Researcher: The target is a putative pterin-4-alpha-carbinolamine dehydratase from Cyanophyceae. Its site is mostly helical, mixing charged and hydrophobic side chains, and the binder is an antibody Fv.

Target: MATPAPLSKEELNVALSQISDWSIKDGKLHRQFQFASFVEAFGFMSSVALVAEAAGHHPEWFNVYNRVTIDLTTHDAGGITSKDIELASKVDKLAK

Starting design: VH: QVQLQQSGTELVMPGASVKMSCKASGYTSTLDDMHWVKQRPGQGLEWIGSILLSNGRISHNEKFKGKATLTVDESSSTAYMQLSSLTSEDSAVYFCSRESLVDPDSNYWGQGTSVTVSS VL: DIVLTQSPAILSVSPGERVSFSCRASQNVLYFLHWYQQRTNESPRLIIKYAKDLQSGIPSRFSGSGSGTDFTLSINSVESEDIADYYCQQDLGEPYTFGGGTKLELK

Backbone model:
Amino acid sequence: MATPAPLSKEELNVALSQISDWSIKDGKLHRQFQFASFVEAFGFMSSVALVAEAAGHHPEWFNVYNRVTIDLTTHDAGGITSKDIELASKVDKLAK
Amino acid sequence: QVQLQQSGTELVMPGASVKMSCKASGYTSTLDDMHWVKQRPGQGLEWIGSILLSNGRISHNEKFKGKATLTVDESSSTAYMQLSSLTSEDSAVYFCSRESLVDPDSNYWGQGTSVTVSS
Amino acid sequence: DIVLTQSPAILSVSPGERVSFSCRASQNVLYFLHWYQQRTNESPRLIIKYAKDLQSGIPSRFSGSGSGTDFTLSINSVESEDIADYYCQQDLGEPYTFGGGTKLELK
């Protein structure tokens, strides 16, 4: 399976209009999430972990108490690809 | 290996409500999205909305907001859609479809529920 | 809403012929474009996901191509079991939308 090419600026703008809670930070898709509790944040991360592993595409992330910060990029491509957009969409569904 | 069984044909009066079901059998996961799709004769397919089983997140086609109400009973692996204030424009076949966020081979469709709103 | 325009409305072909179905999106959907087959009196069936990924159990005579706004579904040698309506569908943006469909007929 070939690594997809990085998205053009125009393609990134199209994607961001559909996943508007995400932004570009340091060349990566970026979003912070906040939950009611640590257990809810951890449950969210556990679900994201299952989706990421099934996709073979994993986030850069960290968690402090009820907050989770997620950055998405495709290292082999040197930028944001359609794989990052696909994962971001699924992450949004899991965040409710 | 997952099968979706939808409830039977509905013949209903204008102004009434109908609640239809979509029950999964076989192995299921809470990381599944349950979609509902309307098909009127000669009109193709129209997405109504979806509900994620793990957290109850609902995504709506704005056109159906207020018309269709989506719910799930996770313990019975059954999704429900209620249509309210029925008119002849609601006469259609309604499909449920289950899509896994983690299993690429898990796109399953029910057989459809036919709803006829009498004039 | 992202409008998907399928053409032609009807394809009439002889068995063994190659056939192509066109889907054009009103705005860029990247590769978030999927193809469904629906035979008479049946439920839709996903055949291609993400523009080109053939689904399990779907014959290798089916293929998909394209990205962005122009997408093609192809059958390289039509068989009688392929007689159906074919729909494209996008899920980049809500509401998810379907094309109007293309009916495949045998001559």
């Amino acid at each position: 399976m070939a690594t997809p090419a990085p998205l053009s600026k125009e393609e990134l703008n199209v994607a961001l209009s559909q996943i508007s809670d995400w932004s570009i930070k340091d060349g990566k898709l970026h979003r912070q999430f906040q939950f009611a509790s640590f257990v809810e944040a951890f449950g969210f991360m556990s679900s994201v972990a299952l989706v990421a592993e099934a996709a073979g595409h994993h986030p850069e992330w960290f968690n402090v108490y009820n907050r989770v910060t997620i950055d998405l990029t495709t290292h082999d491509a040197g930028g944001i690809t359609s794989k990052d957009i696909e994962l971001a969409s699924k992450v949004d569904k899991l965040a409710k | 290996q997952v099968q979706l069984q939808q409830s039977g044909t509905e013949l209903v009066m204008p102004g009434a409500s109908v609640k239809m079901s979509c029950k999964a059998s076989g192995y299921t996961s809470t990381l599944d999205d349950m979609h509902w799709v309307k098909q009127r004769p000669g009109q193709g397919l129209e997405w109504i909305g979806s509900i994620l089983l793990s957290n109850g997140r609902i995504s709506h086609n704005e056109k159906f907001k207020g018309k269709a109400t989506l719910t799930v009973d996770e313990s019975s692996s059954t999704a429900y859609m209620q249509l309210s204030s029925l008119t002849s424009e609601d006469s259609a076949v309604y499909f449920c479809s289950r899509e896994s966020l983690v299993d690429p081979d898990s796109n399953y469709w029910g057989q459809g529920t036919s709803v006829t709103v009498s004039s | 809403d992202i409008v998907l325009t399928q053409s032609p409305a009807i394809l009439s072909v002889s068995p063994g012929e190659r056939v192509s179905f066109s889907c054009r999106a009103s705005q860029n959907v990247l590769y978030f474009l999927h193809w469904y087959q629906q035979r008479t009196n049946e439920s839709p069936r996903l055949i291609i996901k993400y523009a080109k990924d053939l689904q399990s159990g779907i014959p290798s005579r089916f293929s998909g191509s394209g990205s962005g706004t122009d997408f093609t579904l192809s059958i390289n040698s039509v068989e009688s079991e392929d007689i159906a309506d074919y729909y494209c569908q996008q899920d980049l943006g809500e509401p998810y939308t379907f094309g109007g469909g293309t009916k495949l007929e045998l001559k």

Modeller: All structures and binding changes here come from computational assessment of predicted interfaces, not measurement. Numbering runs sequentially along each chain. HC and LC mark the binder's heavy and light chains, and unprefixed residues belong to the target.

Researcher: Rank LC L30E/Y31F/Y50K against the starting design: which binds more strongly?

Modeller: The starting design, by a large predicted margin. LC Y31 and LC Y50 give up their hydrogen bonds to target E86, and LC position 30 shifts from E11 to L7. A new salt bridge from LC K50 to E86 apparently cannot compensate.

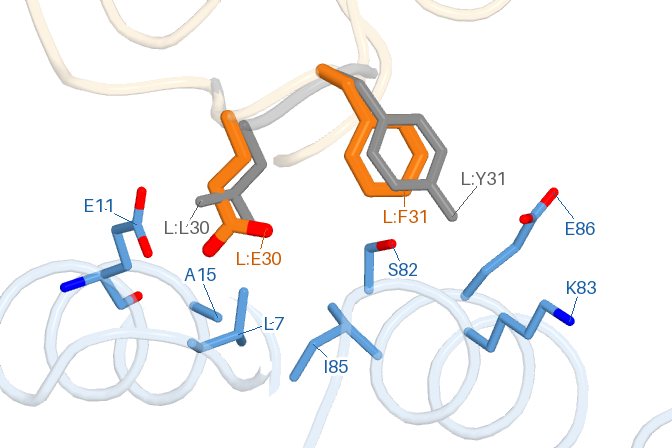
LC L30E/Y31F near target L7, E11, S82 and E86, with old side chains gray, new ones orange and target residues blue. Dashes in these pictures mark polar contacts in a single prediction; only those that persist from model to model count as bonds in the text.

Researcher: True or false: with HC N55Q/V102I and LC Y31K, the binder no longer binds as well.

Modeller: False; it is predicted to bind about as well, so the start remains the incumbent. HC Q55 loses the asparagine's hydrogen bonds to K93, L94 and K96. The larger HC I102 reaches A54, and LC K31 forms a salt bridge with E86, so gains and losses may cancel.

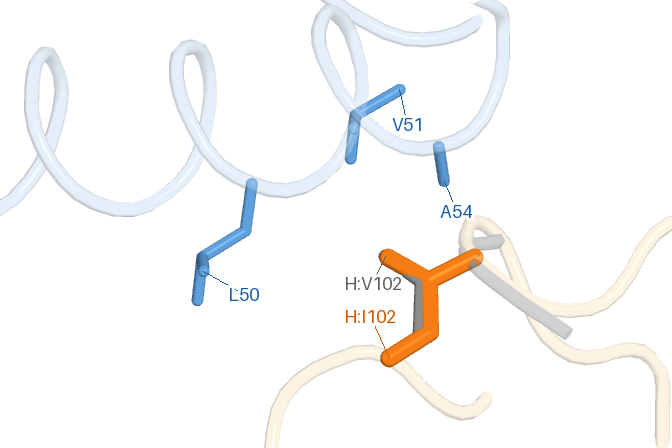
HC V102I beside target L50, V51 and A54.

Researcher: Does HC L101R with LC Y50F/Y96E compromise recognition?

Modeller: Yes, predicted recognition is severely compromised. Originally HC L101 rests against L94, while LC Y50 and LC Y96 hydrogen-bond to E86 and K93 respectively. The variant cannot be placed reliably, so a penalty for putting charge beside L94 is only a guess.

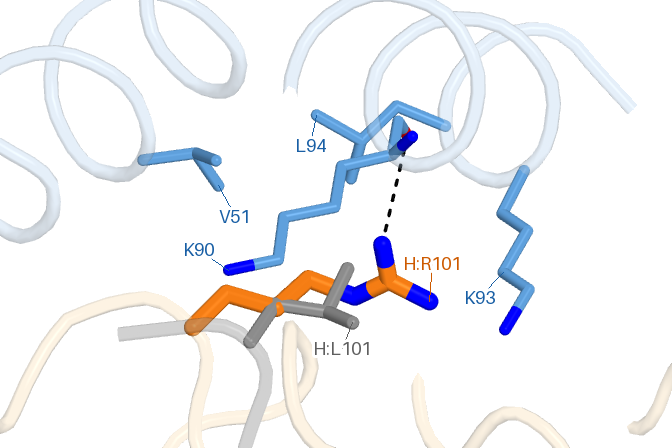
HC L101R among target V51, K90, K93 and L94.

Researcher: What's the binding outcome of HC V102N?

Modeller: No meaningful predicted shift, and the mutation is not kept. Asparagine lies against L50 and V51 as valine does, suggesting that this CDR-H3 position tolerates a small polar group.

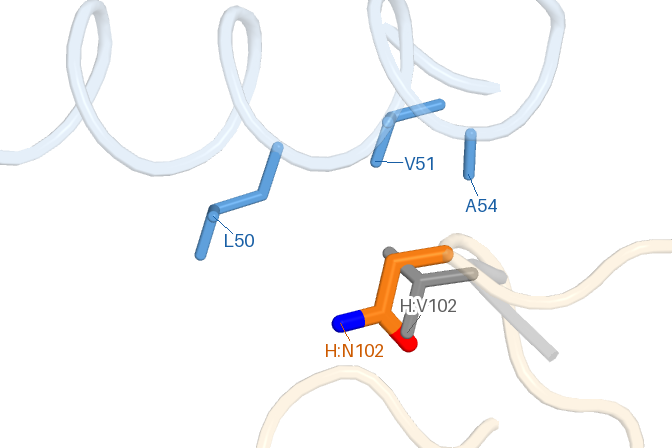
HC V102N beside target L50, V51 and A54.

Researcher: Does HC N55L/G56E/L101D leave affinity intact?

Modeller: No, predicted affinity drops sharply. Leucine lacks the amide with which HC N55 can bond to the target backbone, and aspartate is probably a poor partner for L94. HC G56 has no stable contact to lose. With no trustworthy structure for the variant, the cause stays uncertain.

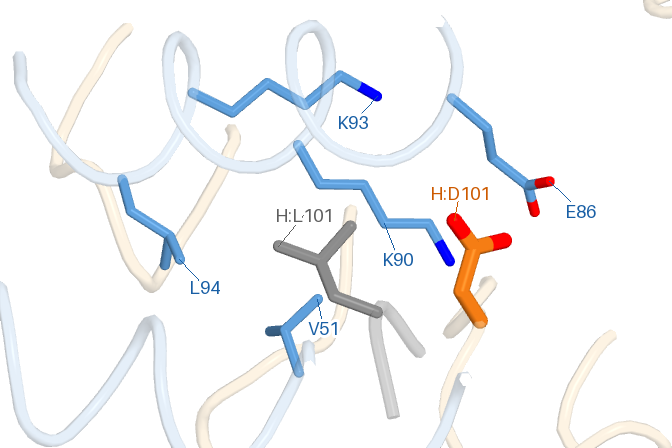
HC L101D, laid onto the earlier design's pose, near target V51, K90 and L94.

Researcher: Will HC S54I let the binder engage more strongly?

Modeller: Yes, more strongly in the prediction, making this the incumbent. The CDR-H2 serine has no persistent contact, whereas isoleucine grazes S47 and L94, and HC V102 leaves L50. Extra hydrophobic surface may help, but such light contacts hardly explain the gain.

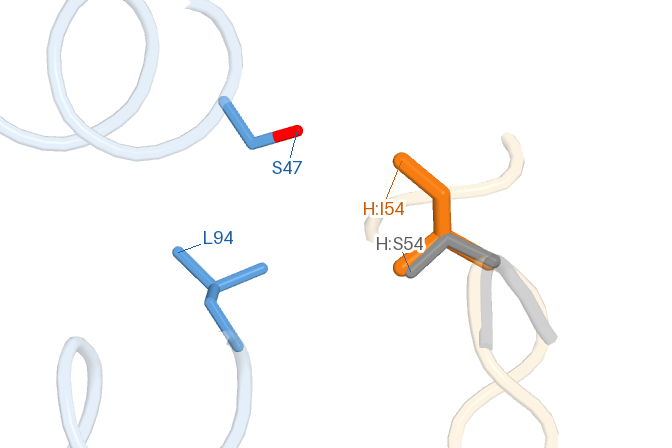
HC S54I near target S47 and L94.

Researcher: Rank LC Y31K/F32Y/G93A against that incumbent.

Modeller: The variant appears stronger in the model and is carried forward. LC K31 trades the tyrosine's hydrogen bonds with S82 for a salt bridge to E86, LC Y32 adds a hydrogen bond to that carboxylate, and LC A93 meets Q18. Together these seem to outweigh the lost contacts of LC Y50 with E86 and LC Y96 with K93.

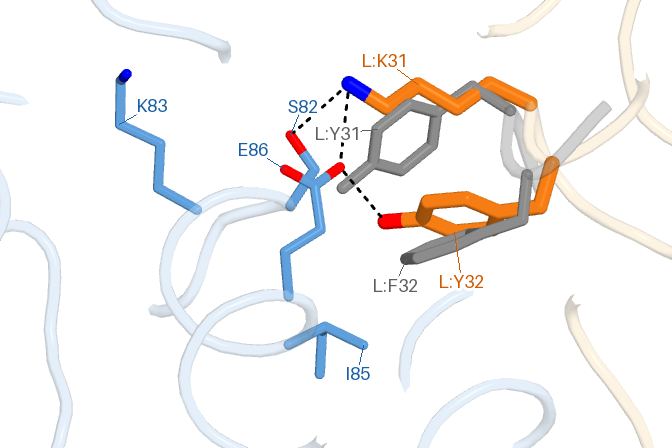
LC Y31K/F32Y near target S82, I85 and E86.

Researcher: True or false: with LC L30V/Y32W/L92T, binding falls below the incumbent's.

Modeller: True, it is predicted to bind less well. LC W32 keeps the E86 hydrogen bond and spreads over A15, S82 and I85, and LC V30 retains E11 and V14. The shorter LC T92 only brushes Q18, a possible cost, though the contacts give no clear explanation.

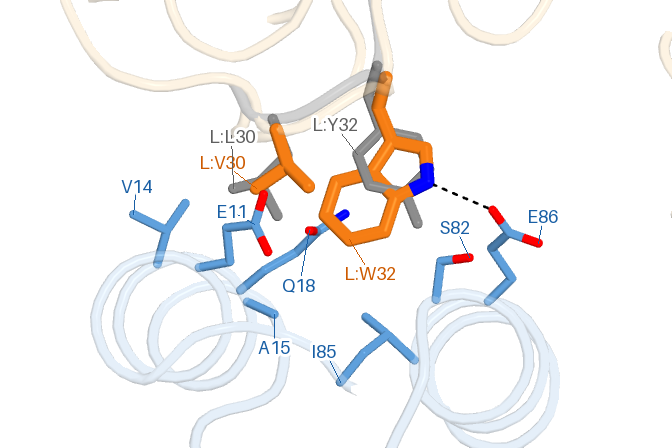
LC L30V/Y32W near target E11, V14, A15, I85 and E86.

Researcher: Does LC K31P/Y32F/A93S compromise recognition?

Modeller: Yes, modelled recognition suffers. Proline has no charge and phenylalanine no hydroxyl, so CDR-L1 loses its salt bridge and hydrogen bond to E86. Hydrogen bonds gained by LC S93 to Q18, LC Y50 to E86 and LC Y96 to K93 seem insufficient replacements.

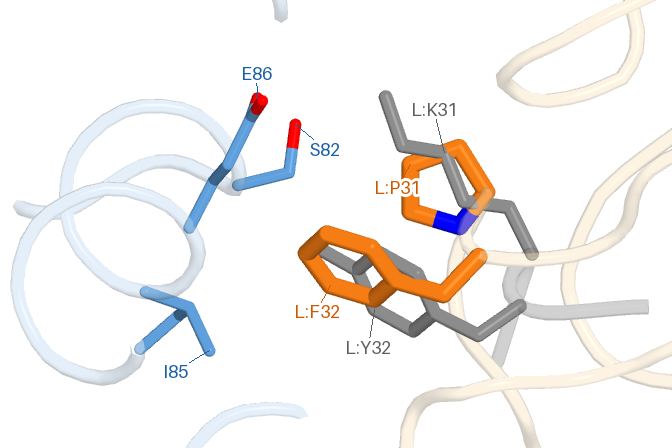
LC K31P/Y32F beside target S82, I85 and E86.

Researcher: What's the binding outcome of HC D33E/N55W/L101I?

Modeller: A large predicted reduction. HC E33 keeps the K93 salt bridge, and HC I101 still touches L94. Bulky HC W55 bonds to the L94 backbone but loses the hydrogen bonds to K93 and K96, while HC L52 slips off L94. Disturbing CDR-H2 is a plausible cause, though no mutation is isolated.

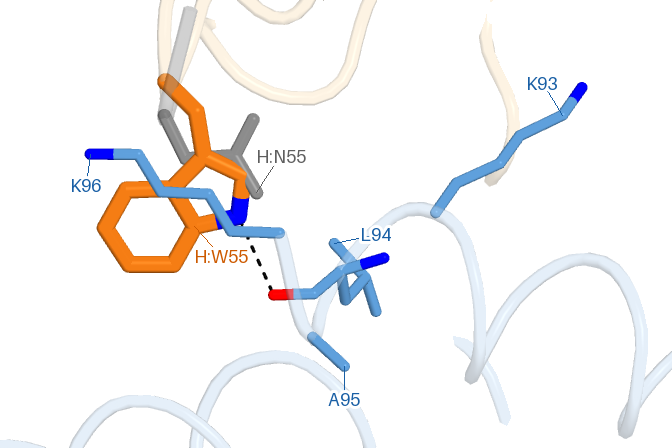
HC N55W near target K93, L94, A95 and K96.

Researcher: Does HC D33E/P104D with LC Y96R leave affinity intact?

Modeller: Predicted affinity actually increases, and this becomes the incumbent. Where proline has no lasting contact, HC D104 forms a salt bridge with K90, despite the like charge of E86 nearby. The longer HC E33 lies along K93 and keeps its salt bridge, while LC R96 has no regular partner. Better pairing with the lysines may explain the joint gain.

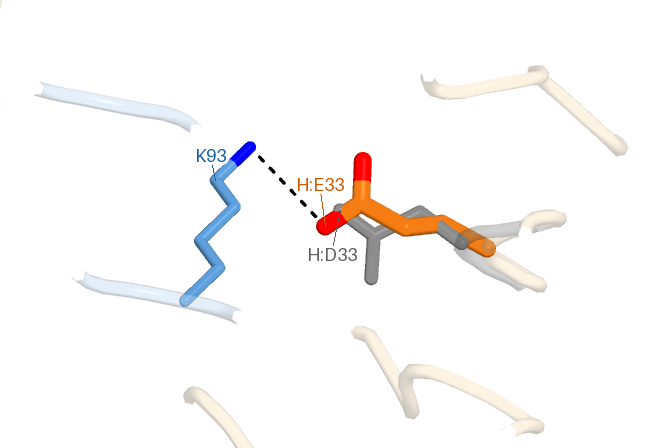
HC D33E beside target K93.

Researcher: Will LC Y32E let the binder engage more strongly?

Modeller: No, less strongly by prediction. A hydrogen-bond donor resting against E86 becomes a carboxylate close to it. This lone mutation probably costs both the lost contact and charge repulsion.

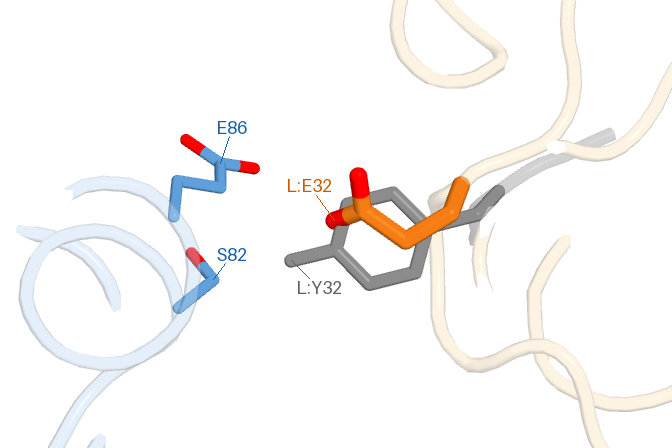
LC Y32E near target S82 and E86.

Researcher: Rank HC L52T with LC L30G/A93S against the incumbent.

Modeller: The incumbent is predicted to bind far more strongly. HC T52 loses L94 and scarcely reaches K93, LC G30 abandons E11, V14 and A15, and LC S93 loses a faint touch on Q18. Removing leucine packing from both chains is the likely cost.

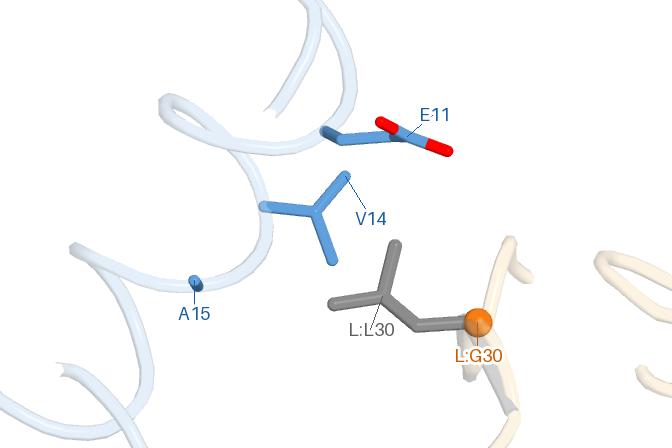
LC L30G beside target E11, V14 and A15.

Researcher: True or false: HC L52D/L101Y with LC L30Y weakens binding.

Modeller: True, computed binding is far weaker. In the incumbent, HC L52 covers K93 and L94, HC L101 covers K90 and L94, and LC L30 sits against E11, V14 and A15. Charge or aromatic bulk may fit these places poorly, but there is no dependable new pose to check.

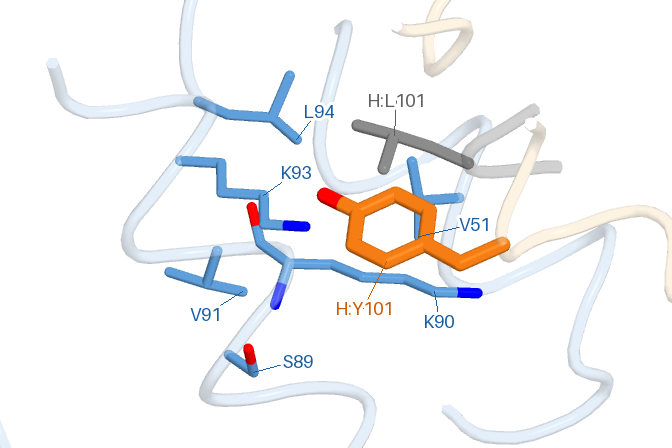
HC L101Y, laid onto the earlier design's pose, near target V51, K90 and L94.

Researcher: Does HC L52I with LC L92Q/A93L compromise recognition?

Modeller: Yes, predicted recognition declines. HC I52 keeps K93 but loses L94, hinting that shape matters as well as hydrophobicity. LC Q92 bonds to the V14 backbone and LC L93 meets S17, but both leave Q18, and HC L101 loses its packing against K90.

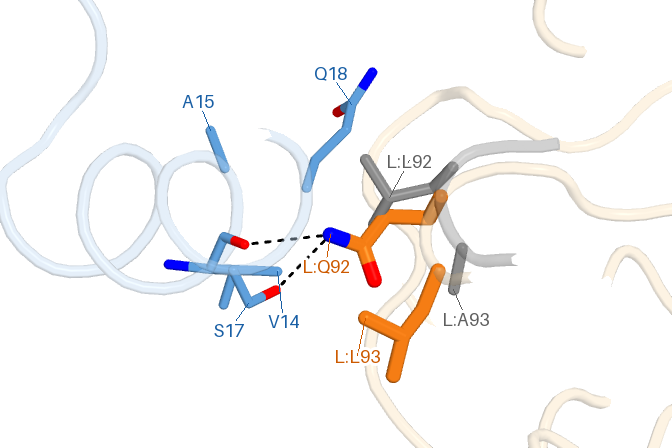
LC L92Q/A93L near target V14, S17 and Q18.

Researcher: Which design is best overall?

Modeller: The one carrying HC D33E/S54I/P104D and LC Y31K/F32Y/G93A/Y96R. It is predicted to bind far better than the start, with a confidently modelled interface.

Final design: VH: QVQLQQSGTELVMPGASVKMSCKASGYTSTLDEMHWVKQRPGQGLEWIGSILLINGRISHNEKFKGKATLTVDESSSTAYMQLSSLTSEDSAVYFCSRESLVDDDSNYWGQGTSVTVSS VL: DIVLTQSPAILSVSPGERVSFSCRASQNVLKYLHWYQQRTNESPRLIIKYAKDLQSGIPSRFSGSGSGTDFTLSINSVESEDIADYYCQQDLAEPRTFGGGTKLELK

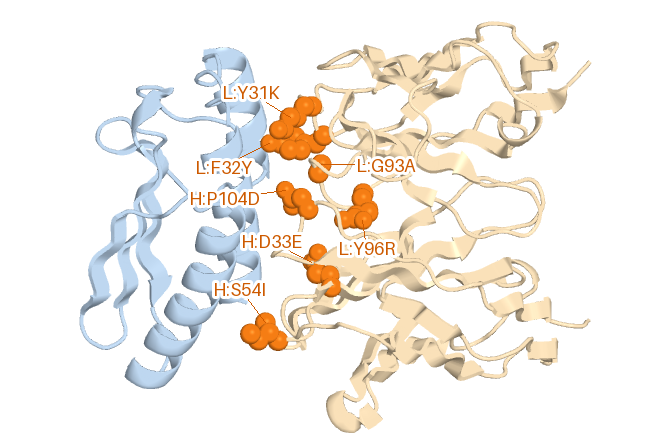
The final complex, with the target pale blue, the binder pale orange and side chains that differ from the start as orange spheres.

Researcher: What does this target want from a binder?

Modeller: The predictions favor complementary charges around aliphatic packing: acids at HC 33 and HC 104 for K93 and K90, and lysine at LC 31 with tyrosine at LC 32 for E86. They favor leucines at HC 52 and HC 101 around L94, at LC 30 against E11, V14 and A15, and at LC 92 against Q18. Asparagine at HC 55 suits the target backbone, isoleucine beats serine at HC 54, and HC 102 accepts valine or asparagine.

They disfavor an acid at LC 32, removing CDR-L1's polar bonds to E86, a hydrophobic residue at HC 55, and shrinking, charging or reshaping those leucines. Most of these preferences rest on combined mutations, so each position's share remains an inference.